Designing a minibinder against ZipA

A phenylalanine, set between a proline and a glutamine in one of the target's loops, is the landmark of this site on cell division protein ZipA from Roseobacteraceae. The starting minibinder, 76 residues long, meets that loop and several nearby helices. All structures here are modeled, and every verdict on binding is a prediction drawn from those models, not a measurement.

Target sequence: MTEAASKLFLFCGKPASGKSTLAHRLAGSDRTVVIAEDAWLAALFSDQMSAISDYVRCSGKLRDIMGPHIISLLRAGTSVVLDYPANTLKARAWMQGLAKSANAIGELHYLDVADETCKARLRKRNDAGEHPFQLTDAQFDELCSHFVAPTDDEGFQIIVHHQA

Starting binder: MSDDESPFSETVEVNGKTYRIFALLDFGSAHFLIKDEDGKSWLGPYIEEDELDEDEEIVLELDEEGEPVLVKRKRQ

Co-folded model of the target and the binder:
């Protein structure tokens, strides 16, 4: 009897679009685990990252082990929530490679939220006194100039979310 | 601020002025935000992990106009 295929859950969206909220919700699914890159970096390397360059290198080392681990989980029938933004073609190509290697479904959740909604959410976070930093509208636009919307030819099962 | 939180920051001093450099993870590429003591900020360069050679580092410098910028340069 064929079991349902395991899934690699991926999240694409601009800052404050709701990626982490959706990832948390999906992490409650049956036979599903979360891999949160920032939590692993902090747990493994926080005492070894005194400079920005260390952060860049530690992120690379983490992905070198994390990729094969995800493939093993998917092959074992465990679905994975990858809590890392899938906002560029380069990032998505790496992620699709993982799903393909595991013969698993890459399920890409695209949070297609209007820029003004995201900016309004960021401004509300700033008003609430959140630290350590805040993005201006201009910085949001500059950062998002690197954003690439996903397309069907990338091979994912794309689920589009429009949030009010 | 889970989507926008920085997993890392570095504090540097240049010409007696203190800057904080934050790594931005929420976008999925290595972007950096620079802030000074007055809360003024600048968006740093777009750097991927494989764009930094083993003998390179990322450092904060002041440009010709006195504005902070991040640059790659060879280690000593």
């Amino acid at each position: 009897m064929t079991e349902a295929a395991s899934k690699l859950f991926l999240f694409c969206g601009k800052p404050a679009s709701g990626k982490s909220t959706l990832a948390h919700r999906l992490a409650g699914s049956d036979r599903t685990v979360v891999i949160a890159e920032d939590a692993w970096l902090a747990a493994l390397f926080s005492d070894q990252m005194s400079a920005i360059s260390d952060y860049v290198r530690c992120s690379g080392k983490l992905r070198d082990i994390m990729g094969p681990h995800i493939i093993s989980l998917l092959r074992a029938g465990t679905s994975v929530v990858l809590d890392y933004p899938a906002n560029t073609l380069k990032a998505r190509a790496w992620m699709q490679g993982l799903a393909k290697s595991a013969n698993a479904i890459g399920e890409l959740h695209y949070l297609d939220v209007a820029d003004e909604t995201c900016k309004a959410r960021l401004r509300k976070r700033n008003d609430a006194g959140e630290h350590p930093f805040q993005l201006t509208d201009a910085q949001f636009d500059e950062l998002c100039s690197h954003f690439v919307a996903p397309t069907d030819d990338e091979g994912f099962q794309i689920i589009v979310h429009h949030q009010a | 601020m889970s989507d926008d939180e920085s997993p890392f920051s570095e504090t540097v001093e240049v010409n007696g002025k203190t800057y904080r450099i934050f790594a931005l993870l929420d976008f999925g590429s290595a972007h950096f935000l620079i802030k000074d003591e007055d809360g003024k900020s600048w968006l740093g360069p777009y750097i991927e992990e494989d764009e930094l050679d083993e003998d390179e580092e990322i450092v904060l410098e002041l440009d010709e106009e006195g504005e902070p910028v991040l640059v790659k340069r060879k280690r000593q």

Each variant is built on the best design so far, initially the starting binder, and compared with it. Swaps are always in the binder and are carried forward only where stated.

1. D3A+Y46T changes two loop residues: D3 grazes the target around K19 and R125, and Y46 rests against target H146. The swaps are predicted to leave an equally good binder. A3 remains peripheral, while T46 keeps the H146 contact and adds a hydrogen bond. The pose shifts, complicating interpretation, but the aromatic ring at 46 seems dispensable.

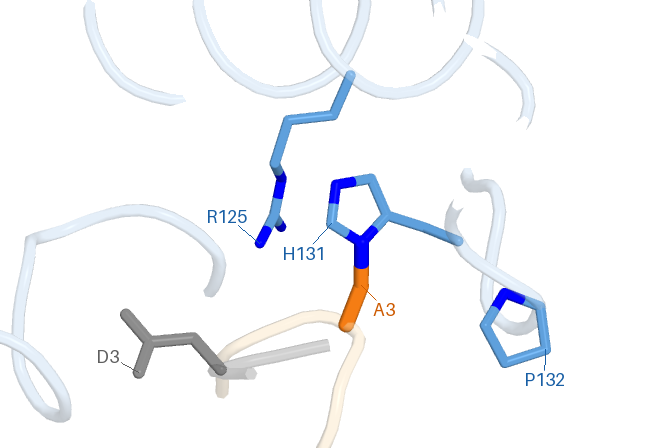
D3A near target R125, H131 and P132, with the old binder overlaid on the new pose and, as in all close-ups, the old side chain gray, the new orange and target residues blue. In every panel, a dashed line is a polar contact in that particular model; the text counts only contacts that most of the models share.

2. K35M+E57L replaces strand residues that skim the target, K35 at P132 to Q134 and E57 at S53. The modeled interface binds no differently. M35 settles against target F133, and L57 stays marginal. Binder D26 and F27 lose contacts, perhaps offsetting the new nonpolar one.

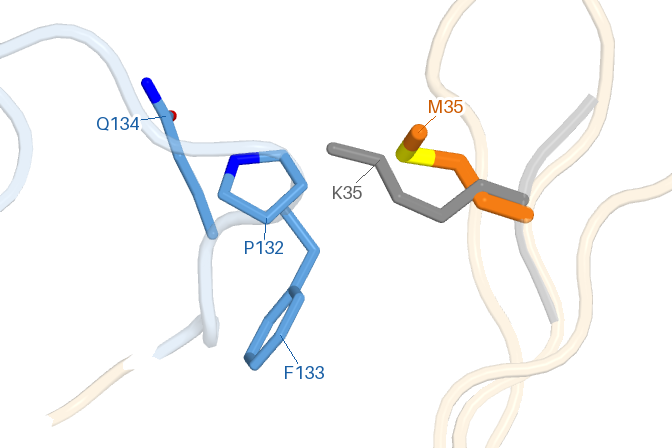
K35M beside target P132, F133 and Q134.

3. Y46P alone replaces the tyrosine against target H146. The result is likely a better binder, and it becomes the best design so far. P46 still meets H146, and binder E48 leaves target K90. The contacts do not explain the gain; proline may restrain the loop in a suitable shape.

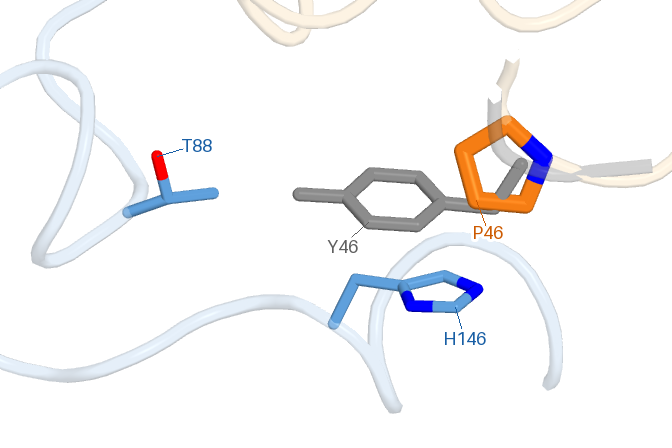
Y46P with target T88 and H146.

4. D26N removes the charge from a loop residue that touches target P15 and hydrogen-bonds through its backbone to K19. The modeled complex appears less stable. N26 loses both contacts and only brushes target Y84 and N87. Since the two side chains are similar in size, the negative charge probably helps hold this loop near the lysine.

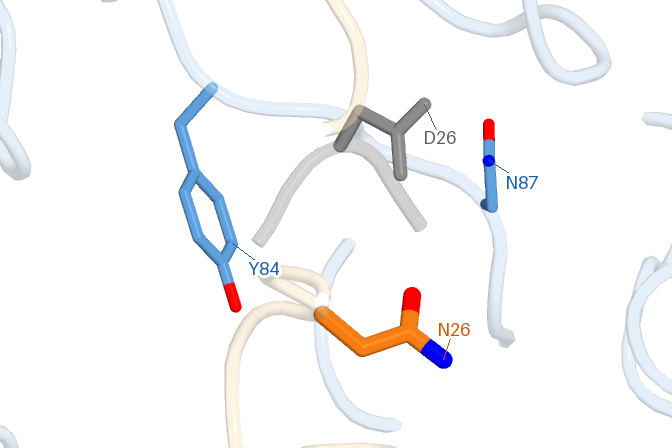
D26N near target Y84 and N87, with the old binder overlaid on the new pose.

5. D26T+P46L alters the aspartate at target P15 and K19 together with the proline at H146. Predicted binding declines. L46 keeps its partner, but the backbones of T26 and binder F27 now bond to target E37, and F27 leaves N87 and L143. This fits a need for aspartate at 26, though losing the proline may also contribute.

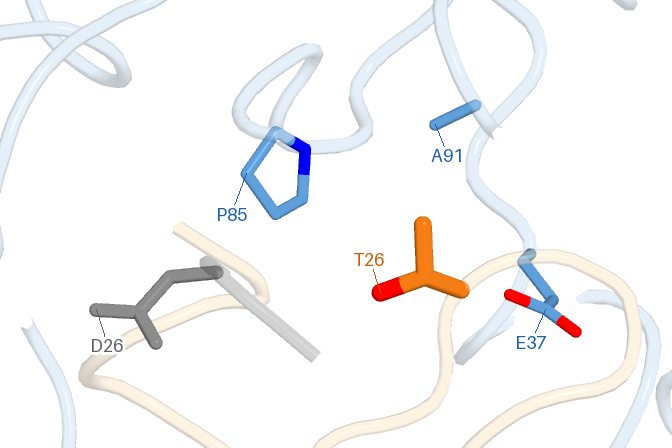
D26T near target E37, P85 and A91, with the old binder overlaid on the new pose.

6. L33R puts a charged residue in place of a strand leucine lying against target F133. The swap is expected to leave binding as good as before. R33 still covers F133, extends to Q134 and hydrogen-bonds to both backbones, while binder L24 loses F133. Arginine's long aliphatic stem can plausibly stand in for leucine.

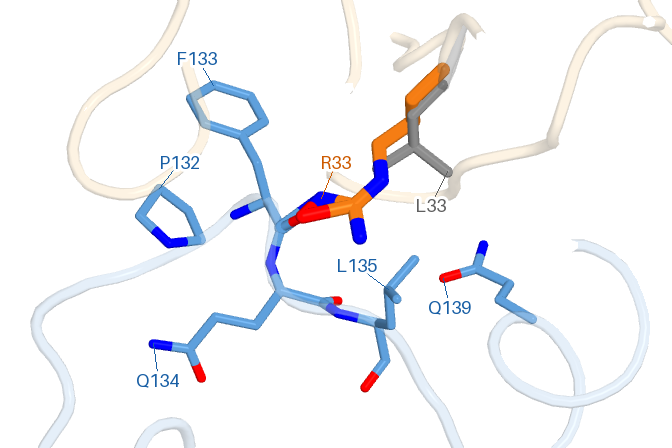
L33R beside the target stretch from P132 to L135, and Q139.

7. G28I adds a branched side chain to a loop glycine whose backbone bonds to target Y84. The interface is predicted to bind no differently. I28 gives up that bond and leans on target N87, apparently an even trade.

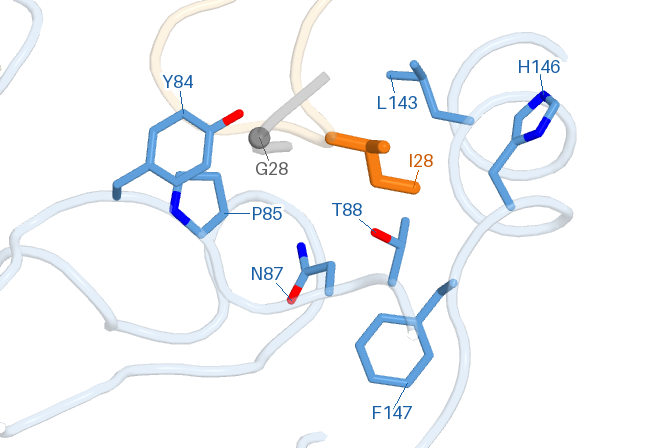
G28I among target Y84, P85, N87 and F147.

8. F8M replaces a strand phenylalanine that spans target M49 to I52 and Y55. The variant is likely on par with the best design so far. M8 retains only M49 and Y55, suggesting that a long, flexible nonpolar side chain can do the ring's essential work.

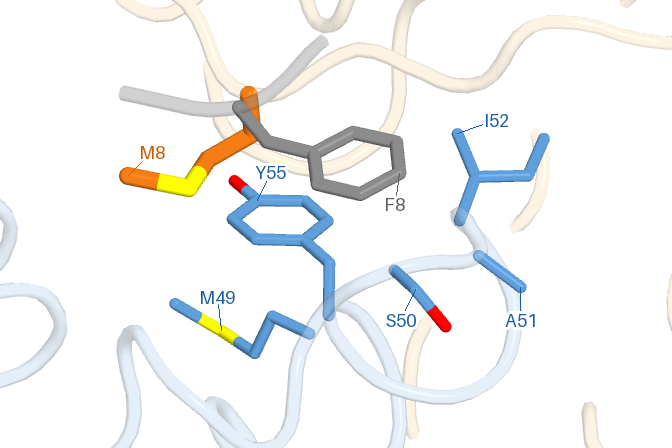
F8M facing target M49, S50, A51, I52 and Y55.

9. A23Y enlarges a strand alanine that touches target Y55. The complex appears less stable in the model. Y23 still meets Y55, but binder F32 no longer does. A rigid ring probably crowds a space that alanine fits comfortably.

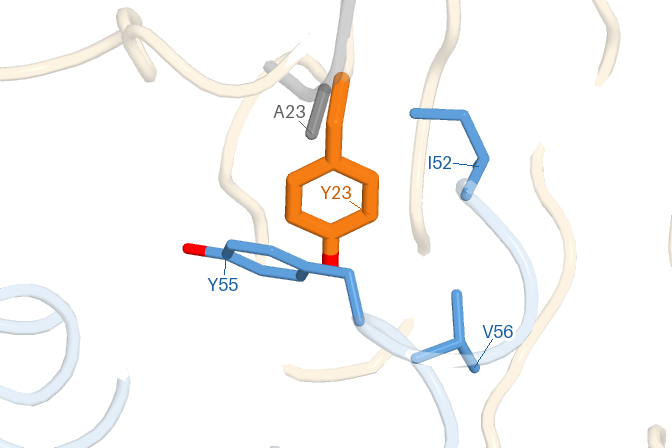
A23Y near target I52, Y55 and V56.

10. E5Q+L33N changes a glutamate near the like charge of target D38 and the leucine against target F133. Computed binding declines. Q5 has no lasting contact, and N33 hardly reaches F133. As arginine is tolerated at 33, asparagine may be too short and polar to cover the ring, although neither swap is tested alone.

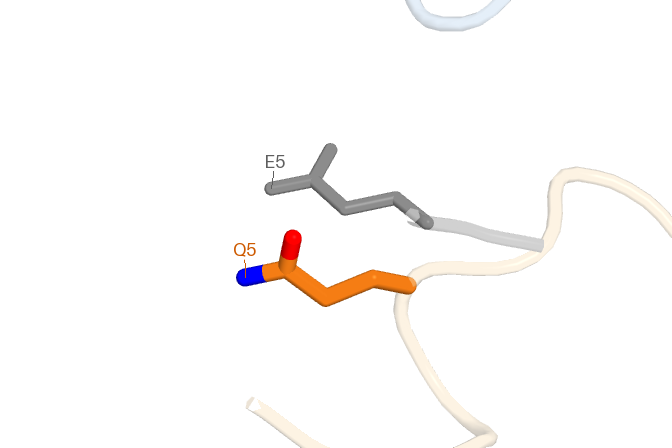
E5Q, with the old binder overlaid on the new pose and no target residue near enough to draw.

11. D3E lengthens an aspartate that, in the best design so far, forms a salt bridge with target K19. The swap should leave an equally good binder, by prediction. E3 lies against target S20 instead. With alanine also tolerated in variant 1, this position seems to contribute little.

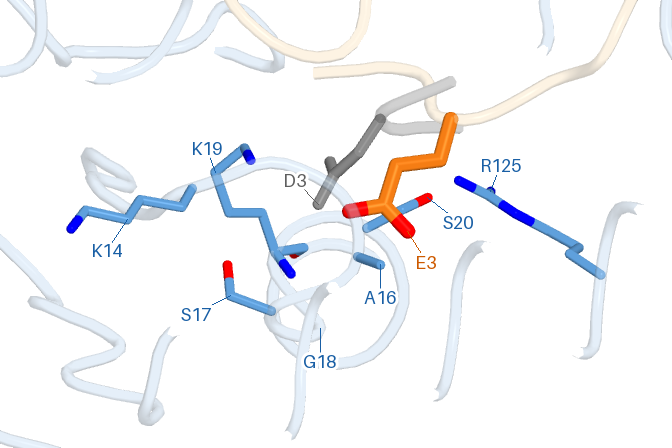
D3E near target K19, S20 and R125.

12. F32L shrinks a strand residue that touches target I52 and Y55. The modeled interface binds worse. L32 keeps I52 but loses Y55, so the larger aromatic side chain probably fills this nonpolar patch more completely.

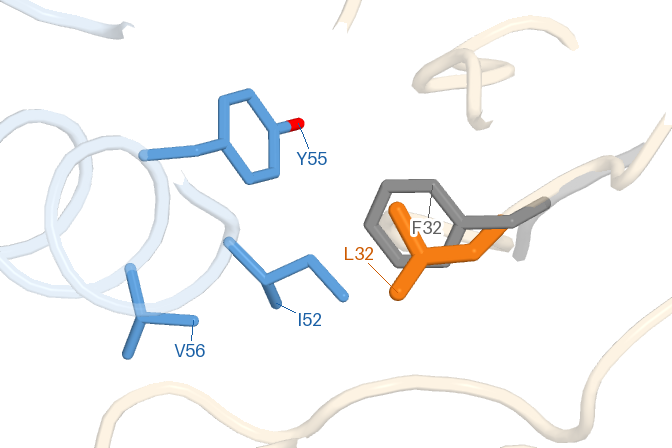
F32L facing target I52, Y55 and V56.

13. A23M+A30Y enlarges two alanines, one against target Y55 and one just within reach of V56. The variant is likely on par with the best design so far. M23 keeps Y55, while Y30 covers Y55 and V56 and hydrogen-bonds to target S59. Binder F32 loses Y55, as in variant 9, and F27 loses target N87 and F147. Y30 may compensate, or flexible methionine may fit at 23 better than tyrosine.

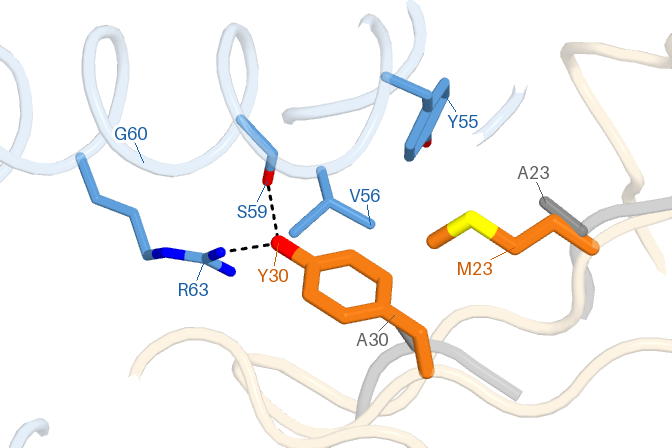
A30Y and A23M near target Y55, V56, S59 and R63.

14. S41Q extends a strand serine that hydrogen-bonds to target Q139 through both backbone and side chain. The modeled complex appears as stable as before. Q41 preserves those bonds and reaches the backbone of target Q134. Binder F27 again loses N87 and F147, which may cancel the benefit.

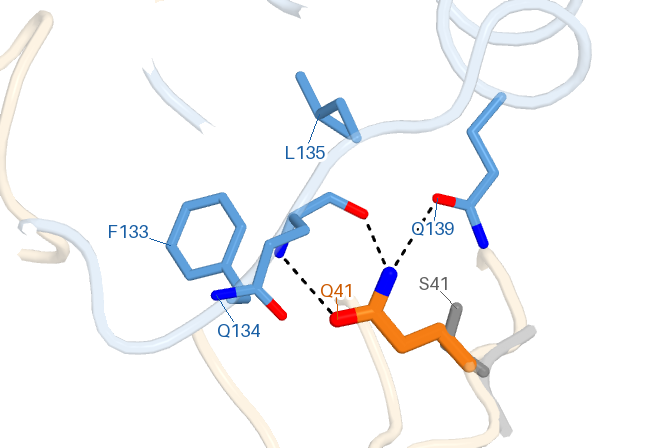
S41Q with target F133, Q134, L135 and Q139.

15. F8V+S29L replaces the phenylalanine spanning target M49 to I52 and Y55, along with a loop serine that skims target Y84 and T88. Predicted binding declines. V8 keeps M49 and Y55, L29 meets target H146, and binder D26 and F27 lose P15 and N87, respectively. Methionine keeps the same partners at 8 without penalty, so the cause could be valine's shorter reach or the rearranged loop.

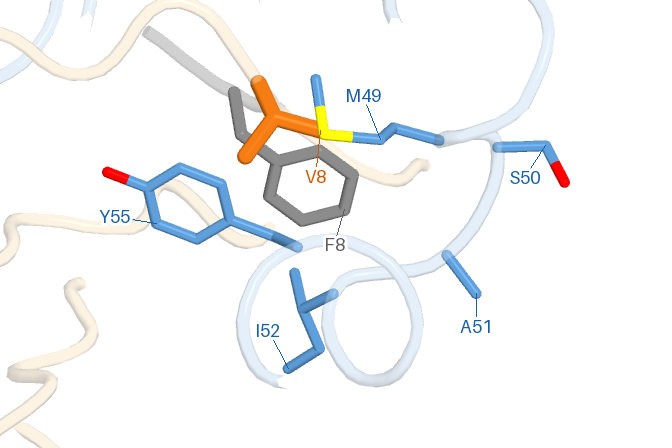
F8V facing target M49, S50, A51, I52 and Y55.

16. L25P replaces a loop leucine pressed against target D38. The swap is predicted to make a stronger binder and is carried forward with Y46P. P25 only grazes target D38, P85 and F133, while binder S6 gains F133 and H31 loses H146. Proline may brace the loop bearing D26 and F27, and it also withdraws a greasy side chain from a carboxylate.

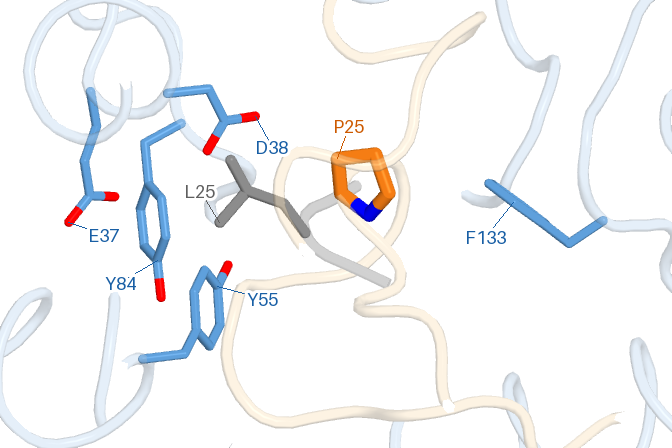
L25P near target E37, D38, Y55 and F133.

17. E49S+E57D shortens two glutamates: E49 lies against target V56 and G60, and E57 skims S53. The interface is predicted to bind better, and both swaps join the best design so far. S49 keeps V56, D57 forms a salt bridge with target R57, and binder F27 gains P15 and C144. The charge pair is a plausible cause, but the two swaps cannot be separated.

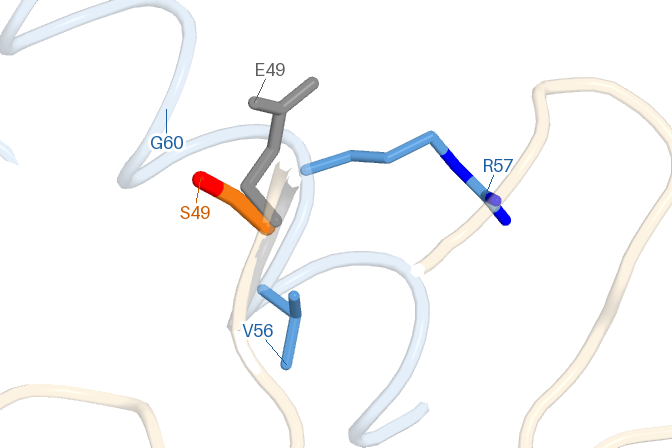
E49S near target V56, R57 and G60.

18. E10D+L52F changes a glutamate that touches target A51 and bonds to the I52 backbone, plus a leucine nestled against target S53, V56 and R57. The variant is likely a far poorer binder. D10 loses the hydrogen bond, F52 keeps the leucine's partners, and binder D57 loses its salt bridge. Aspartate may be too short, the ring may disturb R57, or both.

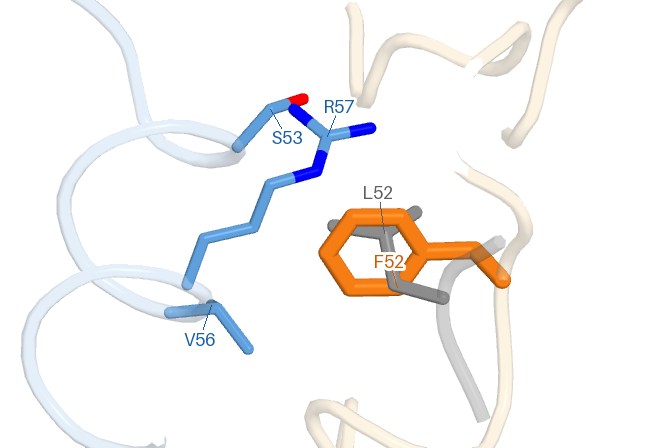
L52F against target S53, V56 and R57.

19. L52S alone trims the leucine against target S53, V56 and R57. The modeled complex appears less stable. S52 makes no lasting contact, and target R57 loses both its bond to the backbone of binder E56 and its salt bridge with D57. Leucine probably helps position the arginine for these partners.

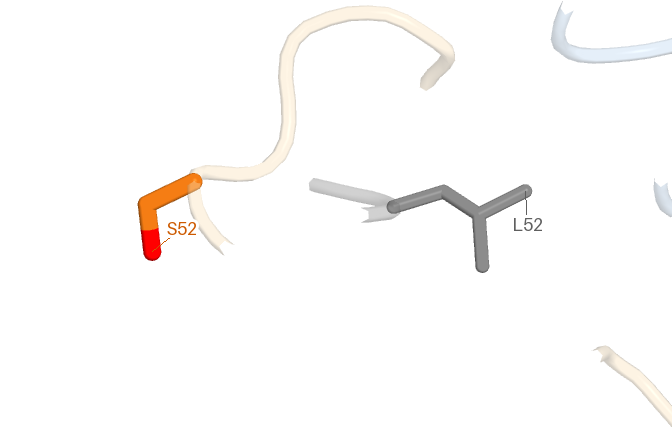
L52S, with the old binder overlaid on the new pose and no target residue near enough to draw.

The best design overall is variant 17, carrying L25P+Y46P+E49S+E57D. It is predicted to bind far better than the starting binder, and its interface is modeled with confidence.

Final binder: MSDDESPFSETVEVNGKTYRIFALPDFGSAHFLIKDEDGKSWLGPPIESDELDEDEDIVLELDEEGEPVLVKRKRQ

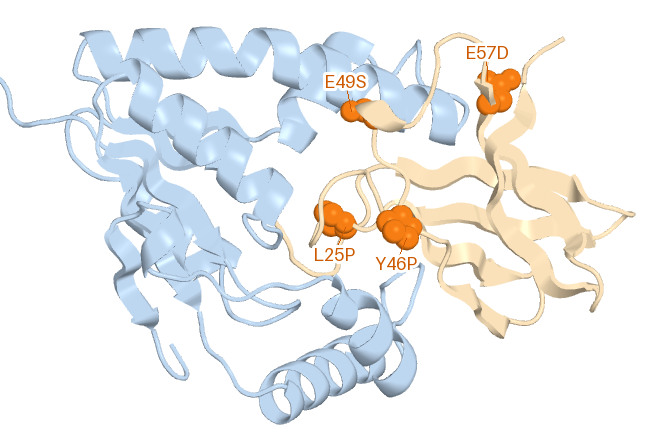
The final complex, with the target pale blue, the binder pale orange and side chains that differ from the start as orange spheres.

The predictions favor nonpolar cover for target I52, Y55 and V56, supplied by phenylalanine at binder position 32, phenylalanine or methionine at 8, and alanine at 23. Target F133 suits a side chain with a substantial aliphatic portion at 33, either leucine or arginine. Binder F27 lies against target L143, C144 and F147, though no swap tests it directly.

Among polar contacts, the models favor aspartate at 26 near target K19, a hydrogen-bonding residue at 41 for Q139 and, less certainly, glutamate at 10 for the I52 backbone. Target R57 appears best served by leucine at 52 with aspartate at 57. Prolines at 25 and 46 each improve predicted binding, perhaps by shaping their loops.

The changes to avoid, by these predictions, are asparagine at 26, tyrosine at 23, leucine at 32 and serine at 52. The pairs D26T+P46L, E5Q+L33N, F8V+S29L and especially E10D+L52F are also disfavored, without a single culprit. Added contacts alone often bring no predicted gain.